# Designing a minibinder for a PqqD family protein

The target is a PqqD family protein from Pseudomonadota.

Target sequence: MDGFMNAVTRFHRPRWVIARVIDDKTVLYQADSGEVFYLEGTAVAMWRWIAERDDFTMDDLAQAMSAAFAGDPDQMRAEIKTFIDDLVEQSLLHIGEAAACR

Starting binder, the first baseline: GEERELSEEEKEELRELKKRPIRILGENKENPIEIETDEYAIYFKRNGKTIFEIPWKELIKMAKEAGKIIKRNQ

All structures and binding effects described here are predicted by computation, and none is measured.

## Mutant 1

What happens when the binder gains positive charge through p.Ile54Arg and p.Ile69Arg?

It comes out behind in the prediction, adopting a different pose. Binder residue 54 leaves target Val27 to hydrogen-bond with target Tyr29, while binder residue 69 leaves target Arg15 for a salt bridge with target Glu40. These polar links apparently cannot replace the isoleucines' packing.

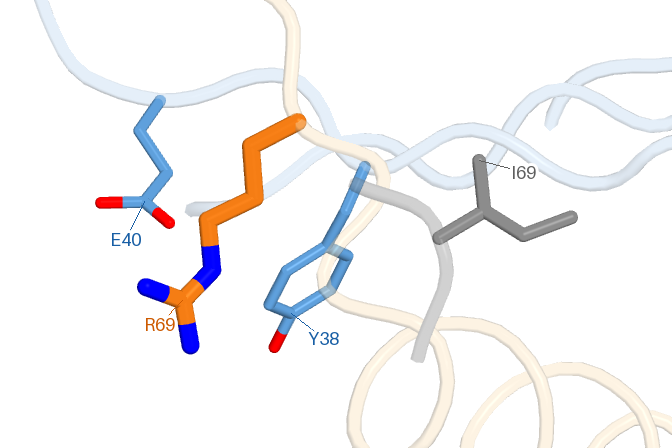
Binder p.Ile69Arg (old side chain gray, new orange) near target Tyr38 and Glu40 (blue), with the old binder overlaid on the new pose. Throughout, dashed lines are the polar contacts of just the one model drawn; the text follows the consensus of the predictions, so the two can differ.

## Mutant 2

How does the binder fare with the smaller side chains of p.Ile54Ser and p.Glu65Ser?

It is expected to be a much weaker binder. Neither serine holds a steady contact, so packing against target Val27 and Ile18 disappears, along with a salt bridge to target Arg20. Serine is probably too short and polar to cover this surface.

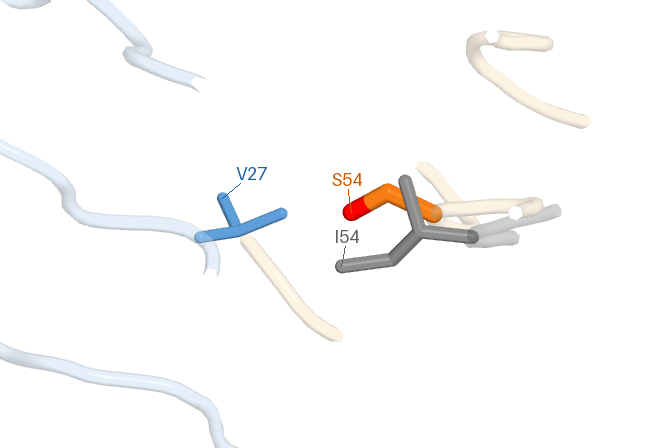
Binder p.Ile54Ser beside target Val27.

## Mutant 3

What do p.Leu25Ile and p.Ala66Asp do to the binder?

They are predicted to be severely damaging. Both positions keep their partners, although binder Glu65 loses target Ile18, so the contacts explain little. Isoleucine's branch near the backbone may fit poorly beside target Phe37 and Leu39, or aspartate's charge may be costly against hydrophobic target Ile18.

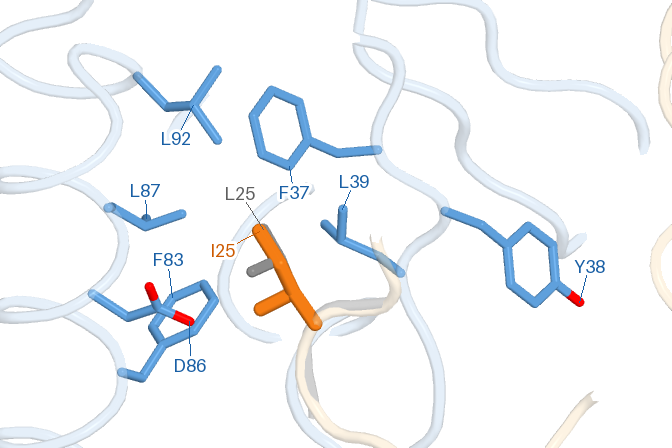
Binder p.Leu25Ile among target Phe37, Leu39 and Phe83.

## Mutant 4

Where do p.Arg20Lys, in a loop, and p.Gly67Leu, in the second helix, leave the binder?

It comes out ahead in the prediction, and both substitutions enter the baseline. Binder Lys20 lies against target Gly34 and Glu35 as arginine does, and binder residue 67 still lacks a steady partner. The contacts leave the gain unexplained, though replacing flexible glycine may stabilize the helix.

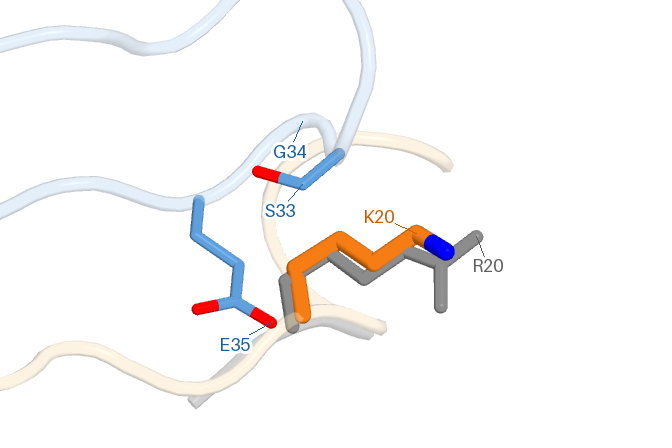
Binder p.Arg20Lys beside target Ser33, Gly34 and Glu35.

## Mutant 5

How does shortening binder side chains with p.Leu17Ala and p.Glu27Asp turn out?

The prediction puts this mutant far behind. Binder Ala17 cannot reach target Tyr29, and binder Lys20 and Met62 lose target Glu35 and Val27, respectively. Since binder residue 27 only grazes target Glu40 either way, losing leucine's cover of the aromatic ring seems the likelier cause.

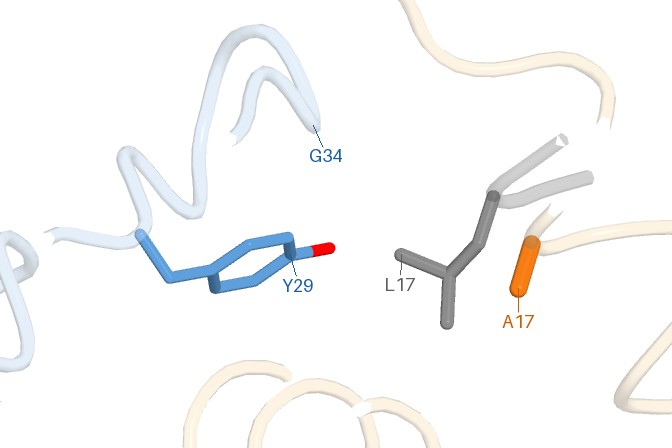
Binder p.Leu17Ala near target Tyr29 and Gly34.

## Mutant 6

What follows from pairing p.Ile24Val with the charge reversal p.Glu65Lys in the binder?

The pair is predicted to be tolerated, with no clear gain, so the baseline stays. Binder Val24 settles against target Tyr38, which isoleucine only brushes. Binder Lys65 keeps target Ile18 but gives up the salt bridge to target Arg20, suggesting that this bridge is dispensable.

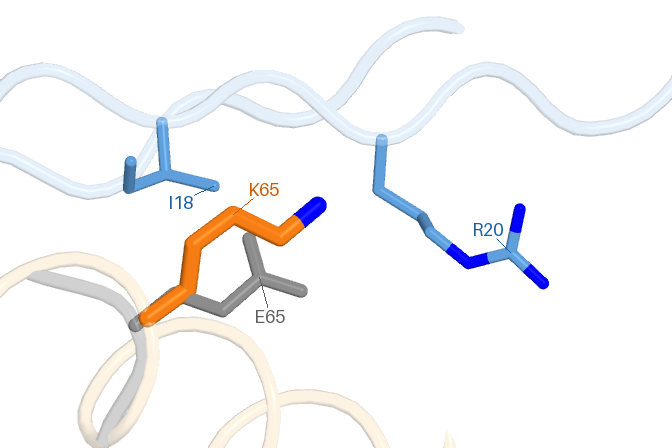
Binder p.Glu65Lys with target Ile18 and Arg20.

## Mutant 7

How does the binder respond to p.Gly26Arg and p.Phe52Leu?

A much weaker binder is expected. Binder Arg26 engages target Ala43 and Phe83, but binder Leu52 loses target Val27 while retaining target Ile22, Lys25 and Tyr38. This broad patch may need an aromatic ring, and the binder's loop may need glycine's flexibility.

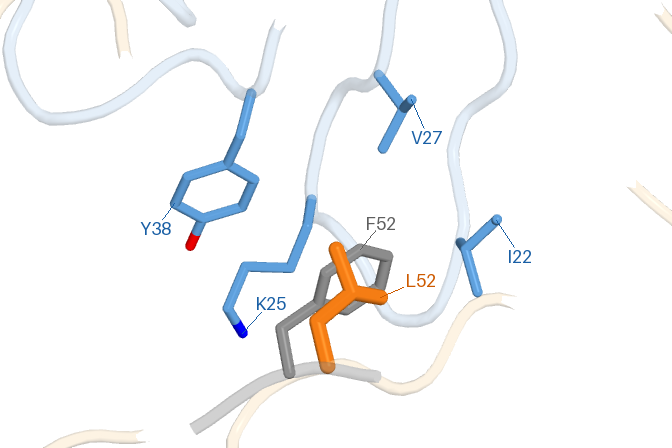
Binder p.Phe52Leu against target Ile22, Lys25, Val27 and Tyr38.

## Mutant 8

What is the effect of p.Glu13Ile and p.Lys61Glu, one in each binder helix?

They are predicted to be advantageous, and both join the baseline. Binder residue 13 still makes no steady contact, binder Glu61 now skims target Arg20, and binder Ala66 gains target Trp16. Swapping positive for negative charge near the arginine plausibly helps, although neither substitution is tested alone.

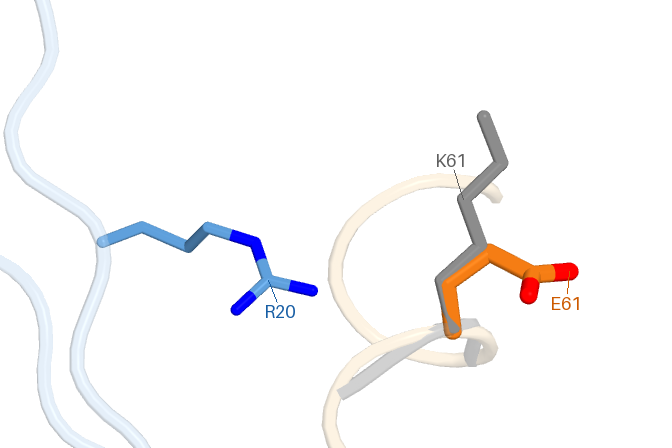
Binder p.Lys61Glu near target Arg20.

## Mutant 9

What comes of p.Ile22Tyr and p.Gly26Ser, which flank the binder's first strand?

This mutant falls far behind in the prediction. Binder Tyr22 makes fuller contact with target Val36, while binder Ser26 has only glancing contacts. Binder Leu25 loses its backbone hydrogen bond to target Glu40, and binder Ile33 also parts from that residue, suggesting disturbed strand pairing.

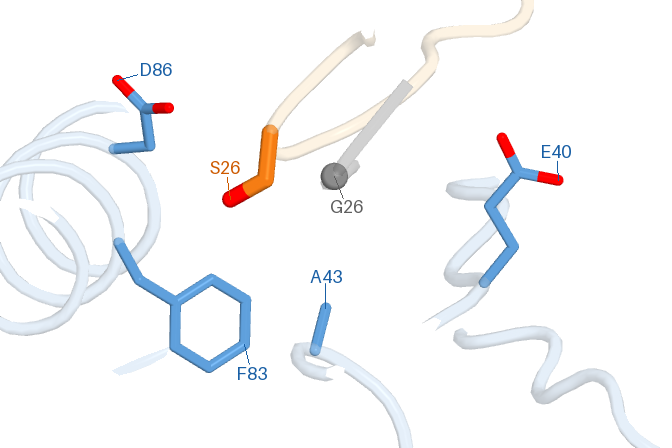
Binder p.Gly26Ser with target Glu40, Ala43, Phe83 and Asp86.

## Mutant 10

How does a binder carrying p.Leu25Ala and p.Glu61Pro compare with the baseline?

It is expected to bind more weakly. Binder Ala25 keeps its backbone bond to target Tyr38 but loses target Phe37, Leu39 and Glu40, probably leaving hydrophobic space unfilled. Proline may also distort the second helix, where binder Glu58 loses its salt bridge to target Arg20.

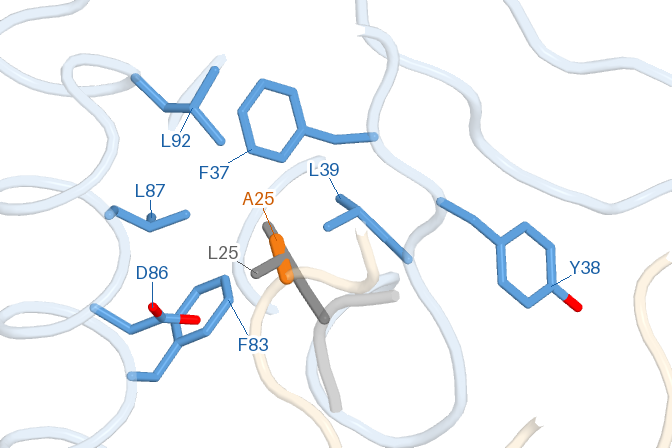
Binder p.Leu25Ala near target Phe37, Tyr38 and Leu39.

## Mutant 11

What if the binder takes p.Leu25Phe and p.Ile51Val?

It comes out about level in the prediction, and neither substitution is kept. Binder Phe25 preserves leucine's contacts and also reaches target Phe83, Asp86, Leu87 and Leu92, while binder Val51 stays peripheral. The pocket seems to have room for a ring, though the added contact brings no net benefit here.

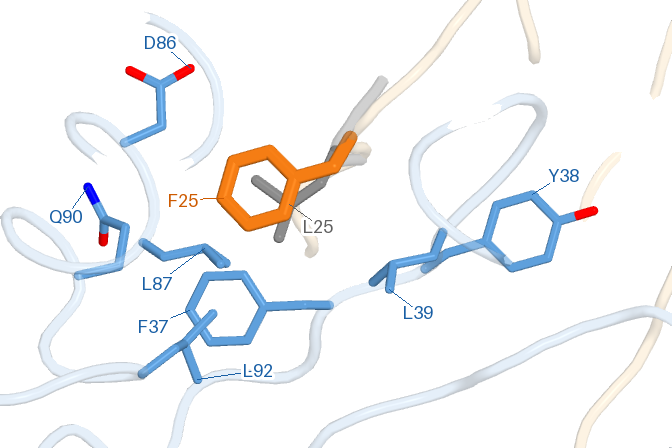
Binder p.Leu25Phe among target Phe37, Leu39, Leu87 and Leu92.

## Mutant 12

How do the aromatic substitutions p.Glu65Phe and p.Ile69Trp affect the binder?

They are predicted to be damaging. Binder Phe65 retains target Ile18 without the salt bridge to target Arg20, and binder Trp69 retains target Arg15 but not Trp16. Binder Met62 also loses target Ala19 and Leu28, so the bulky rings may shift the helix.

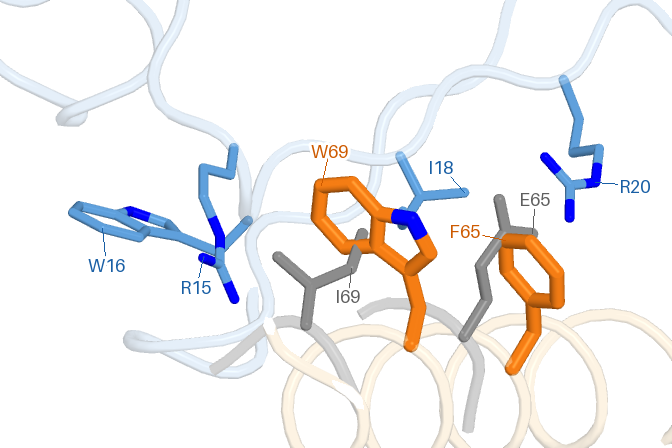
Binder p.Ile69Trp and p.Glu65Phe with target Arg15, Trp16, Ile18 and Arg20.

## Mutant 13

What results from p.Lys20Asn and p.Ile24Ala in the binder?

The mutant trails the baseline in the prediction. Binder residue 20 moves its hydrogen bond from the backbone of target Ser33 to that of Gly34. Binder Ala24 scarcely reaches target Tyr38, and binder Leu25 loses its backbone bond to target Glu40, so alanine may give the strand too little support.

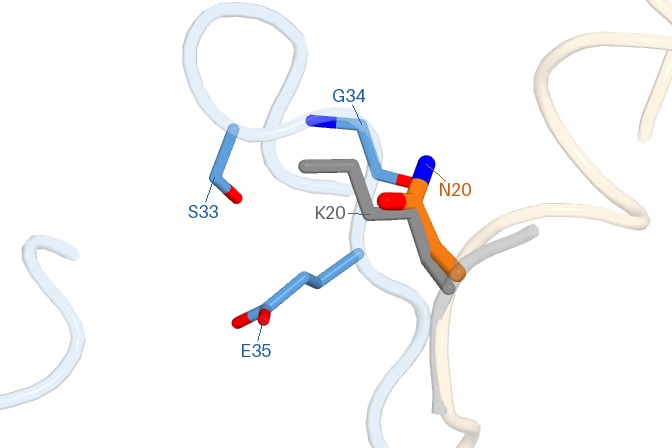
Binder p.Lys20Asn beside target Ser33, Gly34 and Glu35.

## Mutant 14

How do p.Glu58Trp and p.Met62Phe play out in the binder's second helix?

The predicted damage is large. Binder Trp58 trades a salt bridge with target Arg20 for packing against target Arg20, Ile22 and Val27, while binder Phe62 keeps methionine's partners. Binder Leu17, Lys20 and Glu65 all lose contacts, hinting that the rigid rings disturb the wider fit.

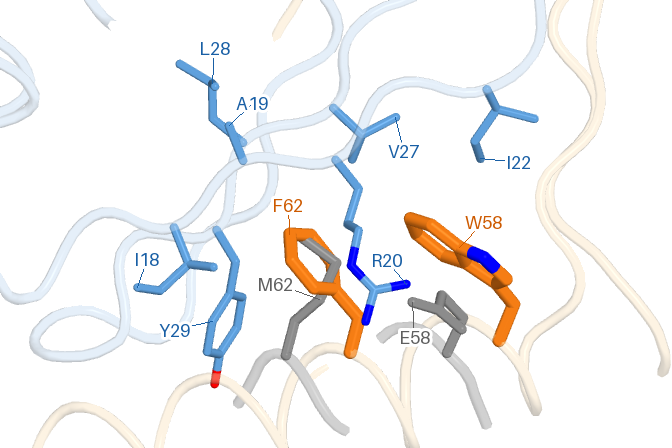
Binder p.Met62Phe and p.Glu58Trp with target Ile18, Arg20, Val27 and Tyr29.

## Mutant 15

Where does the binder stand with p.Glu27Tyr and p.Phe52Asp?

It lands far behind in the prediction. Binder Asp52 hydrogen-bonds to target Tyr38 but abandons target Ile22 and Val27, whose hydrophobic side chains probably suit a small charged group poorly. Binder Tyr27 merely exchanges a faint contact with target Glu40 for one with target Glu79.

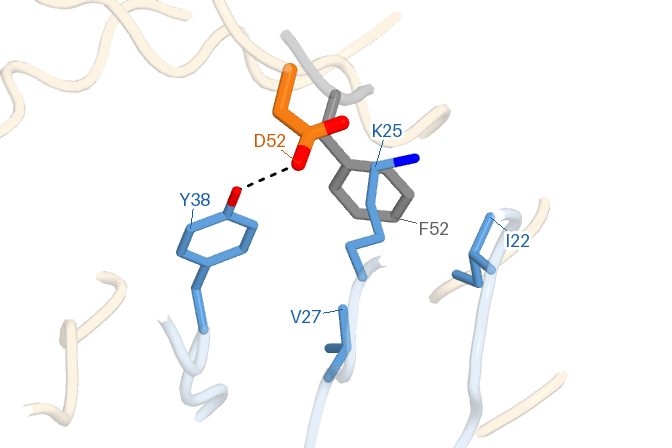
Binder p.Phe52Asp near target Ile22, Lys25, Val27 and Tyr38.

## Mutant 16

What do p.Leu17Tyr and p.Leu25Val mean for the binder?

Much weaker binding is expected. Binder Tyr17 keeps target Tyr29 and adds Val36, while binder Val25 keeps leucine's contacts and adds target Phe83. Elsewhere, binder Lys20 loses target Glu35 and binder Ala66 loses target Trp16. These mixed changes explain little, though valine branches near the backbone like the isoleucine in mutant 3.

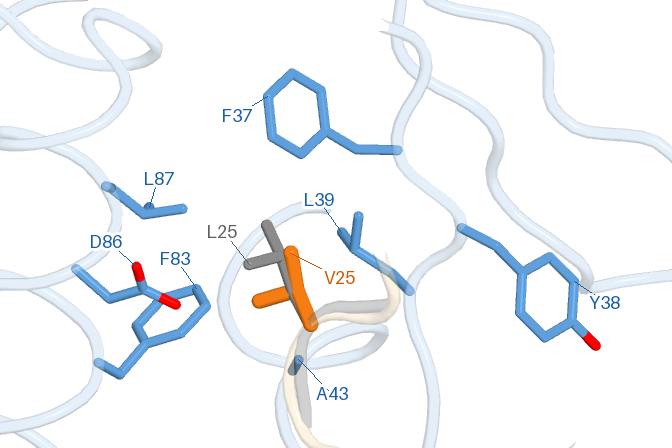
Binder p.Leu25Val among target Phe37, Leu39 and Phe83.

## What this target wants from a binder

The best design is mutant 8, which carries p.Glu13Ile, p.Arg20Lys, p.Lys61Glu and p.Gly67Leu. It comes out far ahead of the start in the prediction, with a confidently modelled interface.

Final sequence: GEERELSEEEKEILRELKKKPIRILGENKENPIEIETDEYAIYFKRNGKTIFEIPWKELIEMAKEALKIIKRNQ

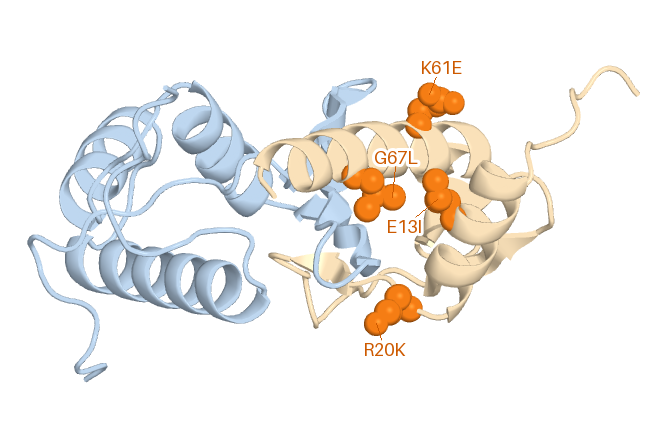
The whole final complex, with the target pale blue, the binder pale orange and side chains that differ from the start as orange spheres.

The predictions favor a binder strand whose Arg23 and Leu25 pair with the backbone of target Val36, Tyr38 and Glu40. Binder position 25 suits leucine or phenylalanine, flanked by isoleucine or valine at 24 and glycine at 26.

They also favor hydrophobic cover from binder Leu17, Phe52, Ile54, Met62, Ala66 and Ile69 across target Trp16, Ile18, Ile22, Val27 and Tyr29. Around this, binder Arg23 and Arg46 complement target Glu35 and Glu40, and acidic binder residues face target Arg20. The predicted gains come from changes at or beyond the rim that leave the core intact.

Because the substitutions come in pairs, individual blame remains an inference. With that caution, the predictions favor avoiding small or charged replacements for the binder's hydrophobic anchors, isoleucine or valine at its position 25, replacement of its Gly26, and proline or bulky rings along its second helix.